Target, a cupin type-2 domain-containing protein from Xylariales: MDITIDENEPEDSVDRYAMDTYVSGEEQLFIPPHWHKNHAEYLTVLEGRMEVSLDGQKVIVEAGDPPVLVARRVVHSIKSFEGERLVFRERPDPAGLYKAL

Starting antibody Fv, numbered sequentially along each chain: VH: DVQLQESGPSLVKPSQTLSLTCSVTGDSDTRPFWSWIRKFPGNRLEYMGYVVRNGLSVYNPSLKSRISITRDTSKNQYYLDLNSVTTEDTATYYCANGPARYWGQGTLVTVSA VL: DIVLTQSPATLSVTPGNSVSLSCRASQSIGNFVHWYQQKSHESPRLLIKAANEPMSGIPSRFSGSGSGTDFTLSINSVETEDFGMYFCQQVLGPNTTFGGGTKLEIK

Predicted starting complex, target first:
Amino acid sequence: MDITIDENEPEDSVDRYAMDTYVSGEEQLFIPPHWHKNHAEYLTVLEGRMEVSLDGQKVIVEAGDPPVLVARRVVHSIKSFEGERLVFRERPDPAGLYKAL
Amino acid sequence: DVQLQESGPSLVKPSQTLSLTCSVTGDSDTRPFWSWIRKFPGNRLEYMGYVVRNGLSVYNPSLKSRISITRDTSKNQYYLDLNSVTTEDTATYYCANGPARYWGQGTLVTVSA
Amino acid sequence: DIVLTQSPATLSVTPGNSVSLSCRASQSIGNFVHWYQQKSHESPRLLIKAANEPMSGIPSRFSGSGSGTDFTLSINSVETEDFGMYFCQQVLGPNTTFGGGTKLEIK
């Protein structure tokens, strides 16, 4: 997991903080269902694809697709695919540093 | 191939809701993201947001208090509602699919008293 | 928002000559840039995805290059049907944004 800060963005800008998660494909990533009270998240696939579940509704997101918004209090989970590399980016709204989905 | 067609009014009064329909024919090799994009006078493009087949919608933060993008799966149609319009919402409105591989022909909407 | 700055705003060219159109991002966006062409009275057309992947059916004279913050759309031997507007779009940031466009016109 790598954290990026664009110091040229205002401190409250959703564009200021990003966290990247790298999955080699040797193991399958599963982030179990959970939710966040105080922030939303934008999820962007940088390489490969992943399955995102939002309140039980599933969508496959690939590199090149638009960012997916996880609104506050929306139950969500993330799965990678066995044998496939995945890199995805998270950006919290309001801006800040977060280490867990 | 996929074809998209916008329909709706060409003239809307300030403070009203702008409502547009995107009708889709064909459905081969498409991404699940059905979006609205508008082009202002002066050639500035703005991504407004999208809806996914299962009803998930994601909106441009600058519009999120006024915008709704929805779908009717039985009609193969997608909708844009933009509330409380002003003259600054005058633009050509396009529906599009995916990383905007498929575009409708566009419809000019003028907001004028 | 991630700002895309396209330059030049207008580019005049004689058919047969080659041109390069610039798109610069306010922060690194990897290769998450798409290029569109929009001719008069037409909808935009996706030319190049992911900085350098031409879409099926796009003439071979179009190519894209760059990564990070600096991206280029190149048109070798411009043809008369190539005149129009060209836009770049970033798809990395939470708010997907477009550049201001470059108008390609006959000299």

All structures and outcomes described here are predictions from a structural model and have not been verified by measurement.

The first mutant is heavy-chain F33S/L56F/P99Y. In the starting design, heavy-chain F33 (CDR-H1) rests on target D65, P66 and V68, heavy-chain L56 (CDR-H2) meets target L54, and heavy-chain P99 (CDR-H3) grazes target G64. With these edits swapped in, the Fv is predicted to be a much weaker binder. The model cannot place it reliably on the target. Losing the aromatic ring at position 33 and adding bulk at the other sites are both possible causes.

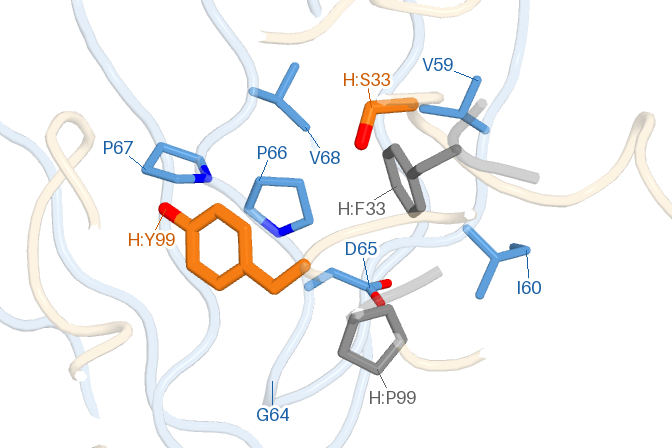
Heavy-chain P99Y and F33S near target G64, D65, P66 and V68, with old side chains in gray, new ones in orange and target residues in blue. Dashes in these pictures mark polar contacts in a single prediction; the text counts only contacts that most of the models share.

The next mutant combines heavy-chain Y50F with light-chain V91P/T96D. Heavy-chain Y50 (CDR-H2) lies against target P66 and hydrogen-bonds to the backbone of target P67. In CDR-L3, light-chain V91 brushes target T44, G64, D65 and P67, and light-chain T96 just reaches target P67. The combination makes predicted binding much weaker, and no dependable pose emerges. Phenylalanine lacks the hydrogen-bonding hydroxyl, proline constrains the loop and aspartate adds charge near a nonpolar residue, so any of the edits could be responsible.

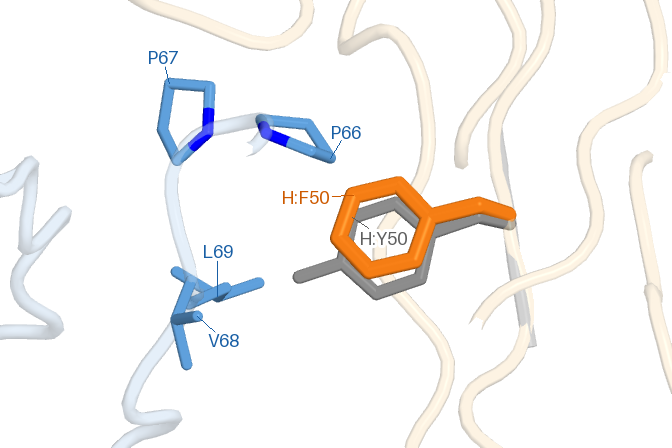
Heavy-chain Y50F, laid onto the earlier design's pose, with target P66, P67, V68 and L69.

Heavy-chain R31I replaces a CDR-H1 arginine that forms salt bridges with target E62 and D65 and a hydrogen bond to the backbone of target I60. With this edit, binding is expected to decrease sharply relative to the starting design. The complex has no well-defined arrangement, probably because isoleucine offers this acidic patch neither a positive charge nor a side-chain hydrogen-bond donor.

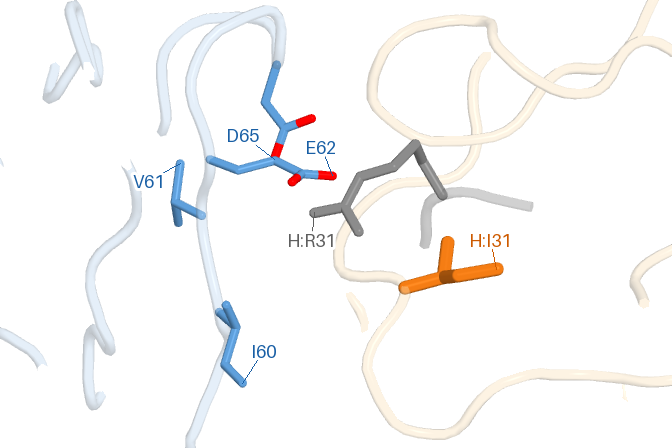
Heavy-chain R31I with target I60, E62 and D65.

Heavy-chain R31Y is combined with light-chain F32Y/T96H. It removes the same arginine from target I60, E62 and D65, while light-chain F32 (CDR-L1) sits on target L46 and light-chain T96 is at the edge of target P67. Introduced together, the edits give a severely compromised predicted affinity. The pose is again uncertain. Loss of the salt bridges may be enough to explain this, although the light-chain edits could contribute.

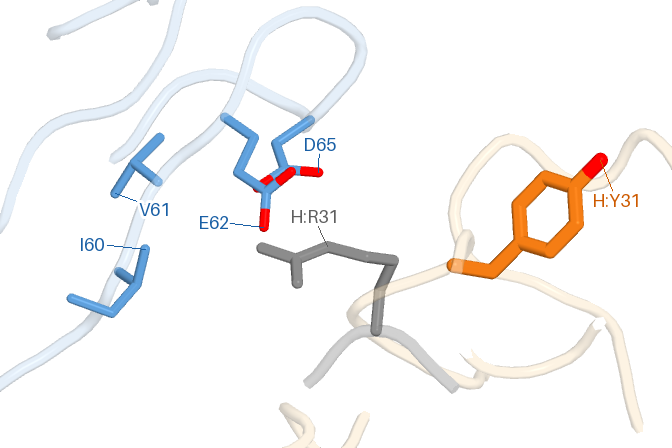
Heavy-chain R31Y with target I60, E62 and D65.

Heavy-chain V52Y enlarges a CDR-H2 residue that contacts target V59. The binding prediction is essentially unchanged, and the edit is not kept. The tyrosine retains target V59, reaches target V68 and hydrogen-bonds to the backbone of target P66. The site appears to have room for a ring, but the added contacts bring no evident benefit.

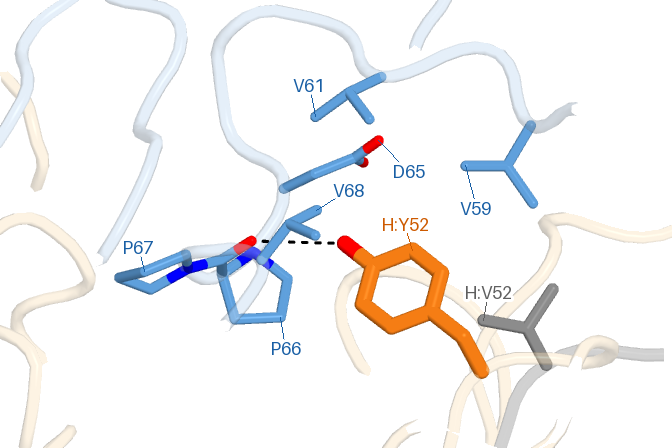
Heavy-chain V52Y with target V59, P66 and V68.

Heavy-chain F33M/L56A is paired with light-chain P94Y. Heavy-chain F33 covers target D65, P66 and V68, heavy-chain L56 touches target L54, and light-chain P94 (CDR-L3) nestles against target V14, Y42 and R91. For this mutant, predicted affinity falls relative to the starting design. No trustworthy pose is available to show why. The heavy-chain edits give up nonpolar surface and the tyrosine may crowd its site, but their effects cannot be separated.

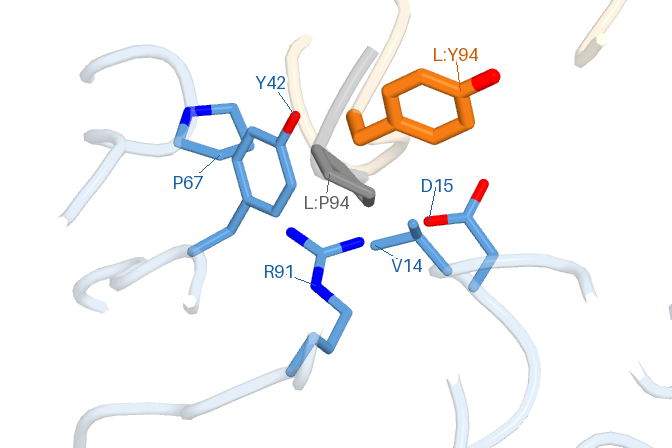
Light-chain P94Y with target V14, Y42 and R91.

Heavy-chain N54K is paired with light-chain L92F/P94I. Heavy-chain N54 (CDR-H2) leans on target Q57, light-chain L92 (CDR-L3) on target R89, and light-chain P94 on target V14, Y42 and R91. Swapping in these edits yields a stronger predicted binder, which becomes the best design so far. Light-chain I94 keeps the proline's partners and adds a backbone hydrogen bond to target D15, plausibly because it has the amide hydrogen that proline lacks. Light-chain F92 forms a backbone hydrogen bond to target R91, whereas heavy-chain K54 makes no lasting contact. Elsewhere, heavy-chain R53 gains contact with target L54 and a salt bridge with target D55, and light-chain F32 reaches target A63. The improvement belongs to the edits as a set.

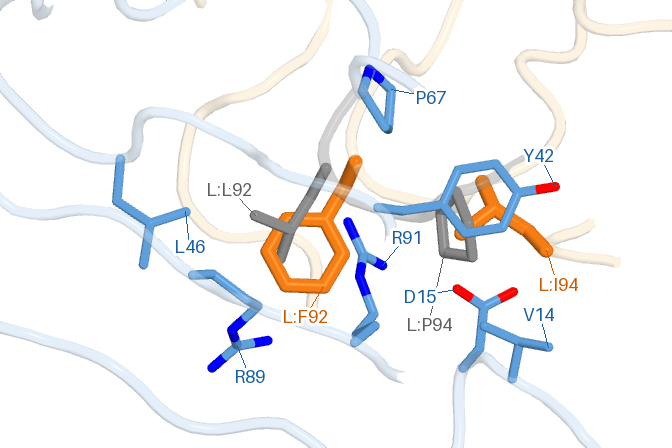
Light-chain P94I and L92F with target V14, D15, Y42, R89 and R91.

On this new background, heavy-chain F33Y/V58F is combined with light-chain I94F. Heavy-chain F33 lies over target D65, P66 and V68, and heavy-chain V58 (CDR-H2) touches target L69. Light-chain I94 contacts target V14, Y42 and R91, with its backbone bonded to target D15. The edits make modelled binding far weaker, leaving no reliable pose. Each enlarges a residue already in contact, so crowding is a reasonable inference. It would also fit the earlier mutant with tyrosine at light-chain position 94.

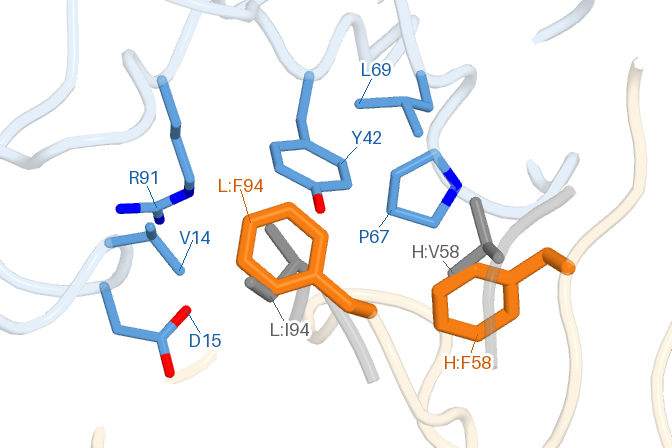
Light-chain I94F and heavy-chain V58F with target V14, Y42, L69 and R91.

Light-chain H34Q/G93K alters CDR-L1 and CDR-L3. Light-chain H34 sits against target G64 and hydrogen-bonds to its backbone, while light-chain G93 only skims target D15, P67 and R91. Binding of this mutant is expected to decrease greatly relative to the best design so far. The model settles on no clear pose. Glutamine may fail to reproduce the histidine's fit, or lysine may be unwelcome near target R91.

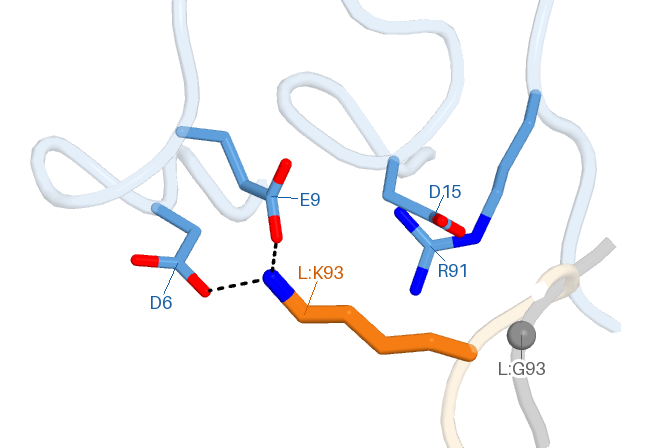
Light-chain G93K with target D6, E9, D15 and R91.

Heavy-chain R53L is paired with light-chain V91T. Heavy-chain R53 (CDR-H2) contacts target L54, hydrogen-bonds to target Q57 and forms a salt bridge with target D55. Light-chain V91 now rests on target G64. Together, the edits give an improved predicted affinity, and both are carried forward. Heavy-chain L53 lies along target Q57, K58 and V59. Light-chain T91 touches target P66 and hydrogen-bonds to the backbone of target G64, while light-chain H34 loses its hold there. Heavy-chain P99 also gains contact with target P66. Nonpolar packing on the strand and a small hydroxyl beside the loop may outweigh the lost salt bridge, although neither edit is tested alone.

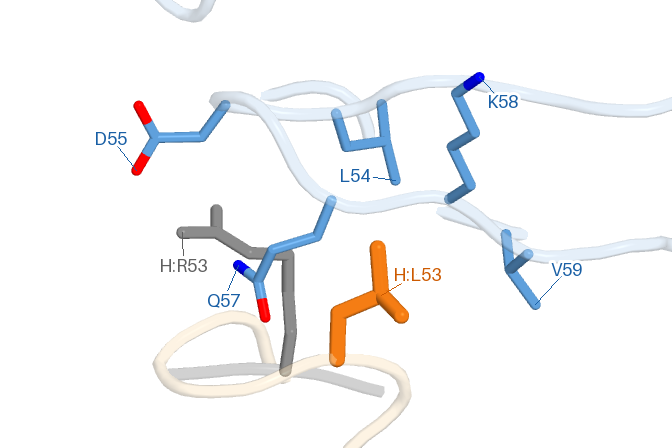
Heavy-chain R53L with target L54, D55, Q57, K58 and V59.

Heavy-chain V52Y is tried on this updated design, where the valine still contacts target V59. Predicted binding is about the same as for the best design so far, so valine stays. This time the tyrosine meets target V68 and hydrogen-bonds to the backbone of target L69. Light-chain Q27 and F92 gain contacts with target D6 and R89, respectively, but light-chain D1 approaches the like-charged target D15. Heavy-chain P99 leaves target P66, and light-chain F32 and T91 lose interactions with target G64. Gains and losses appear to cancel.

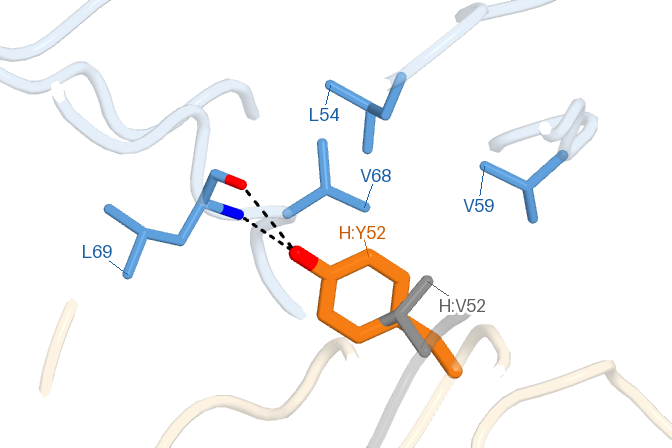
Heavy-chain V52Y with target L54, V59, V68 and L69.

Heavy-chain V52T exchanges a methyl group for a hydroxyl in the residue facing target V59. For this mutant, predicted affinity falls steeply, and the pose becomes uncertain. Threonine closely matches valine in shape, which points to a cost of placing a polar group directly against nonpolar surface. Tyrosine may escape that cost by presenting its ring and holding its hydroxyl farther out.

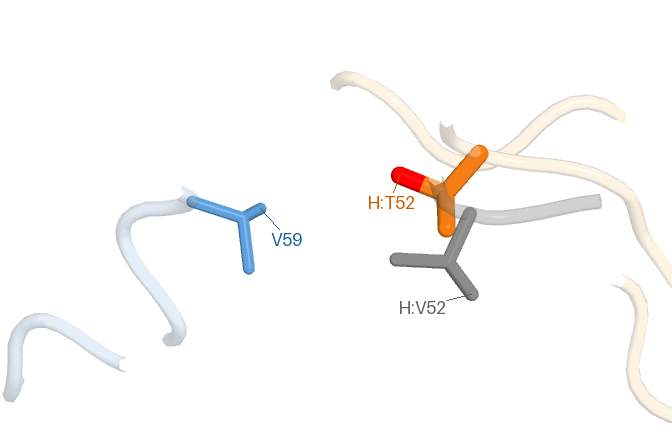
Heavy-chain V52T with target V59.

Heavy-chain R31E reverses the charge of the residue that engages target E62, D65 and the backbone of I60. With glutamate swapped in, the Fv ends up a weaker predicted binder. The new side chain holds no stable contact, as expected beside an acidic patch. Heavy-chain L53 and V58 lose target K58 and L69, respectively, and light-chain Q27 loses a hydrogen bond to target E9. Light-chain F32 gains target T44 and light-chain H34 returns to target G64, evidently without making up the difference.

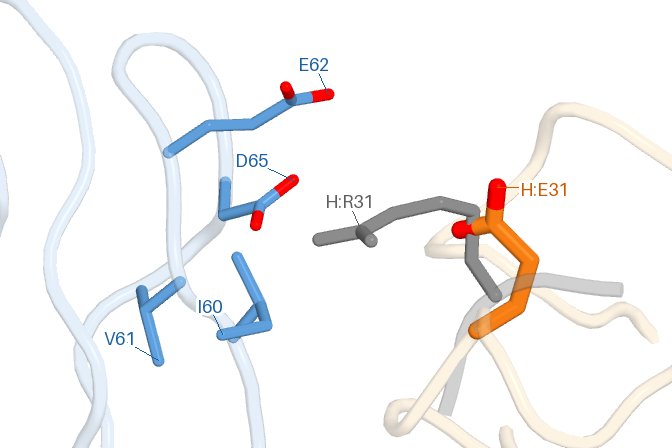
Heavy-chain R31E with target I60, E62 and D65.

Heavy-chain R31S puts a small neutral residue in place of the arginine at target I60, E62 and D65. The edit makes predicted binding weaker. Serine only grazes target D65. Heavy-chain L53 loses target K58, heavy-chain P99 loses target P66, and light-chain Q27 loses its bond to target E9. Every replacement tried here is consistent with a need for a long, positive side chain, although the contacts do not explain why isoleucine costs more, on its earlier background, than glutamate or serine.

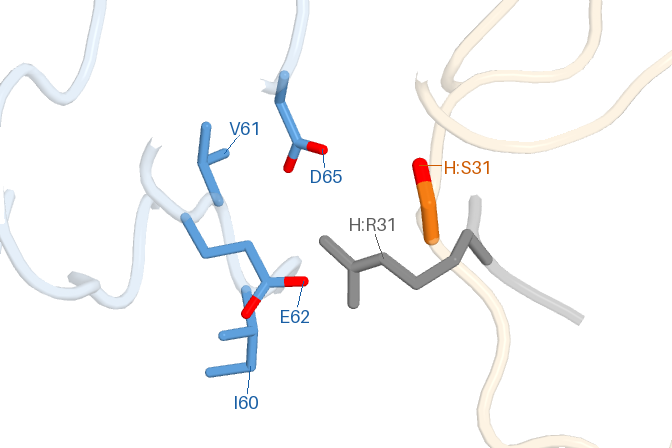
Heavy-chain R31S with target I60, E62 and D65.

Light-chain G93E adds an acidic side chain where glycine makes only glancing contact with target D15, P67 and R91. With this edit, binding is expected to increase relative to the best design so far, and the edit is kept. The glutamate itself merely brushes target P66 and P67. Heavy-chain P32 gains target I60, light-chain F32 gains target T44, and light-chain H34 recovers its hydrogen bond to the backbone of target G64. Meanwhile, heavy-chain R31 and Y50 lose their hydrogen bonds to the target backbone, and heavy-chain F33 leaves target V68. The benefit may come from a shift in how the Fv sits, since the glutamate's own contacts do not account for it.

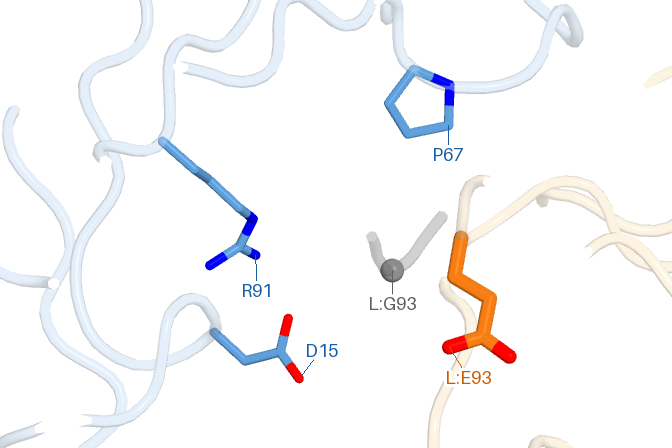
Light-chain G93E with target D15, P67 and R91.

The best design overall carries heavy-chain R53L/N54K and light-chain V91T/L92F/G93E/P94I. It is predicted to bind far better than the starting design, with moderate confidence in the modelled interface.

Final sequence: VH: DVQLQESGPSLVKPSQTLSLTCSVTGDSDTRPFWSWIRKFPGNRLEYMGYVVLKGLSVYNPSLKSRISITRDTSKNQYYLDLNSVTTEDTATYYCANGPARYWGQGTLVTVSA VL: DIVLTQSPATLSVTPGNSVSLSCRASQSIGNFVHWYQQKSHESPRLLIKAANEPMSGIPSRFSGSGSGTDFTLSINSVETEDFGMYFCQQTFEINTTFGGGTKLEIK

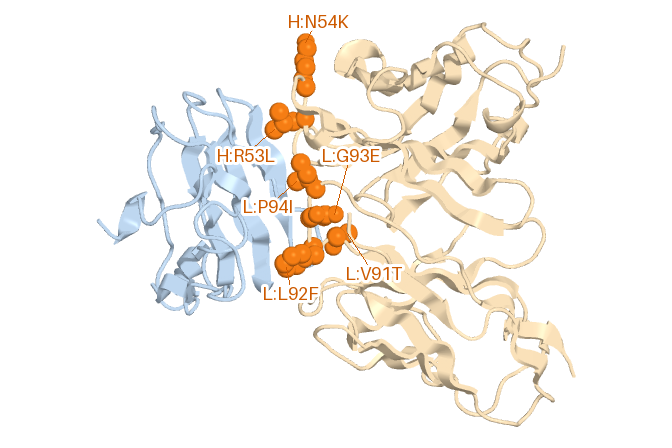
The whole final complex, with the target in pale blue, the binder in pale orange and side chains that differ from the start as orange spheres.

The predictions favor a binder that covers the target's G64–P67 loop and the strands beside it. Target P66 is enclosed by aromatic heavy-chain F33 and Y50, together with heavy-chain P99 and light-chain T91. The backbone of target G64 takes hydrogen bonds from light-chain H34 and T91. Along the strand, heavy-chain T30 pairs backbone to backbone with target I60, while nonpolar heavy-chain P32 and L53 cover target V59 and heavy-chain V52 meets target V68. Light-chain F32 supplies a ring for target T44 and L46, and light-chain I94 an aliphatic side chain for target Y42 and P67.

Positive charge is favored near target E62. Arginine is preferred at heavy-chain position 31 wherever it is tested, although in the final model the salt bridge comes from framework light-chain K49. Glutamate is favored over glycine at light-chain position 93, apparently for indirect reasons.

The predictions argue most directly against replacing heavy-chain R31 and against a small polar residue at heavy-chain position 52, where tyrosine brings no gain either. Changes to heavy-chain F33, Y50 or L56, aromatic residues at light-chain position 94 and lysine at light-chain position 93 also look unfavorable, but that evidence comes only from combined edits.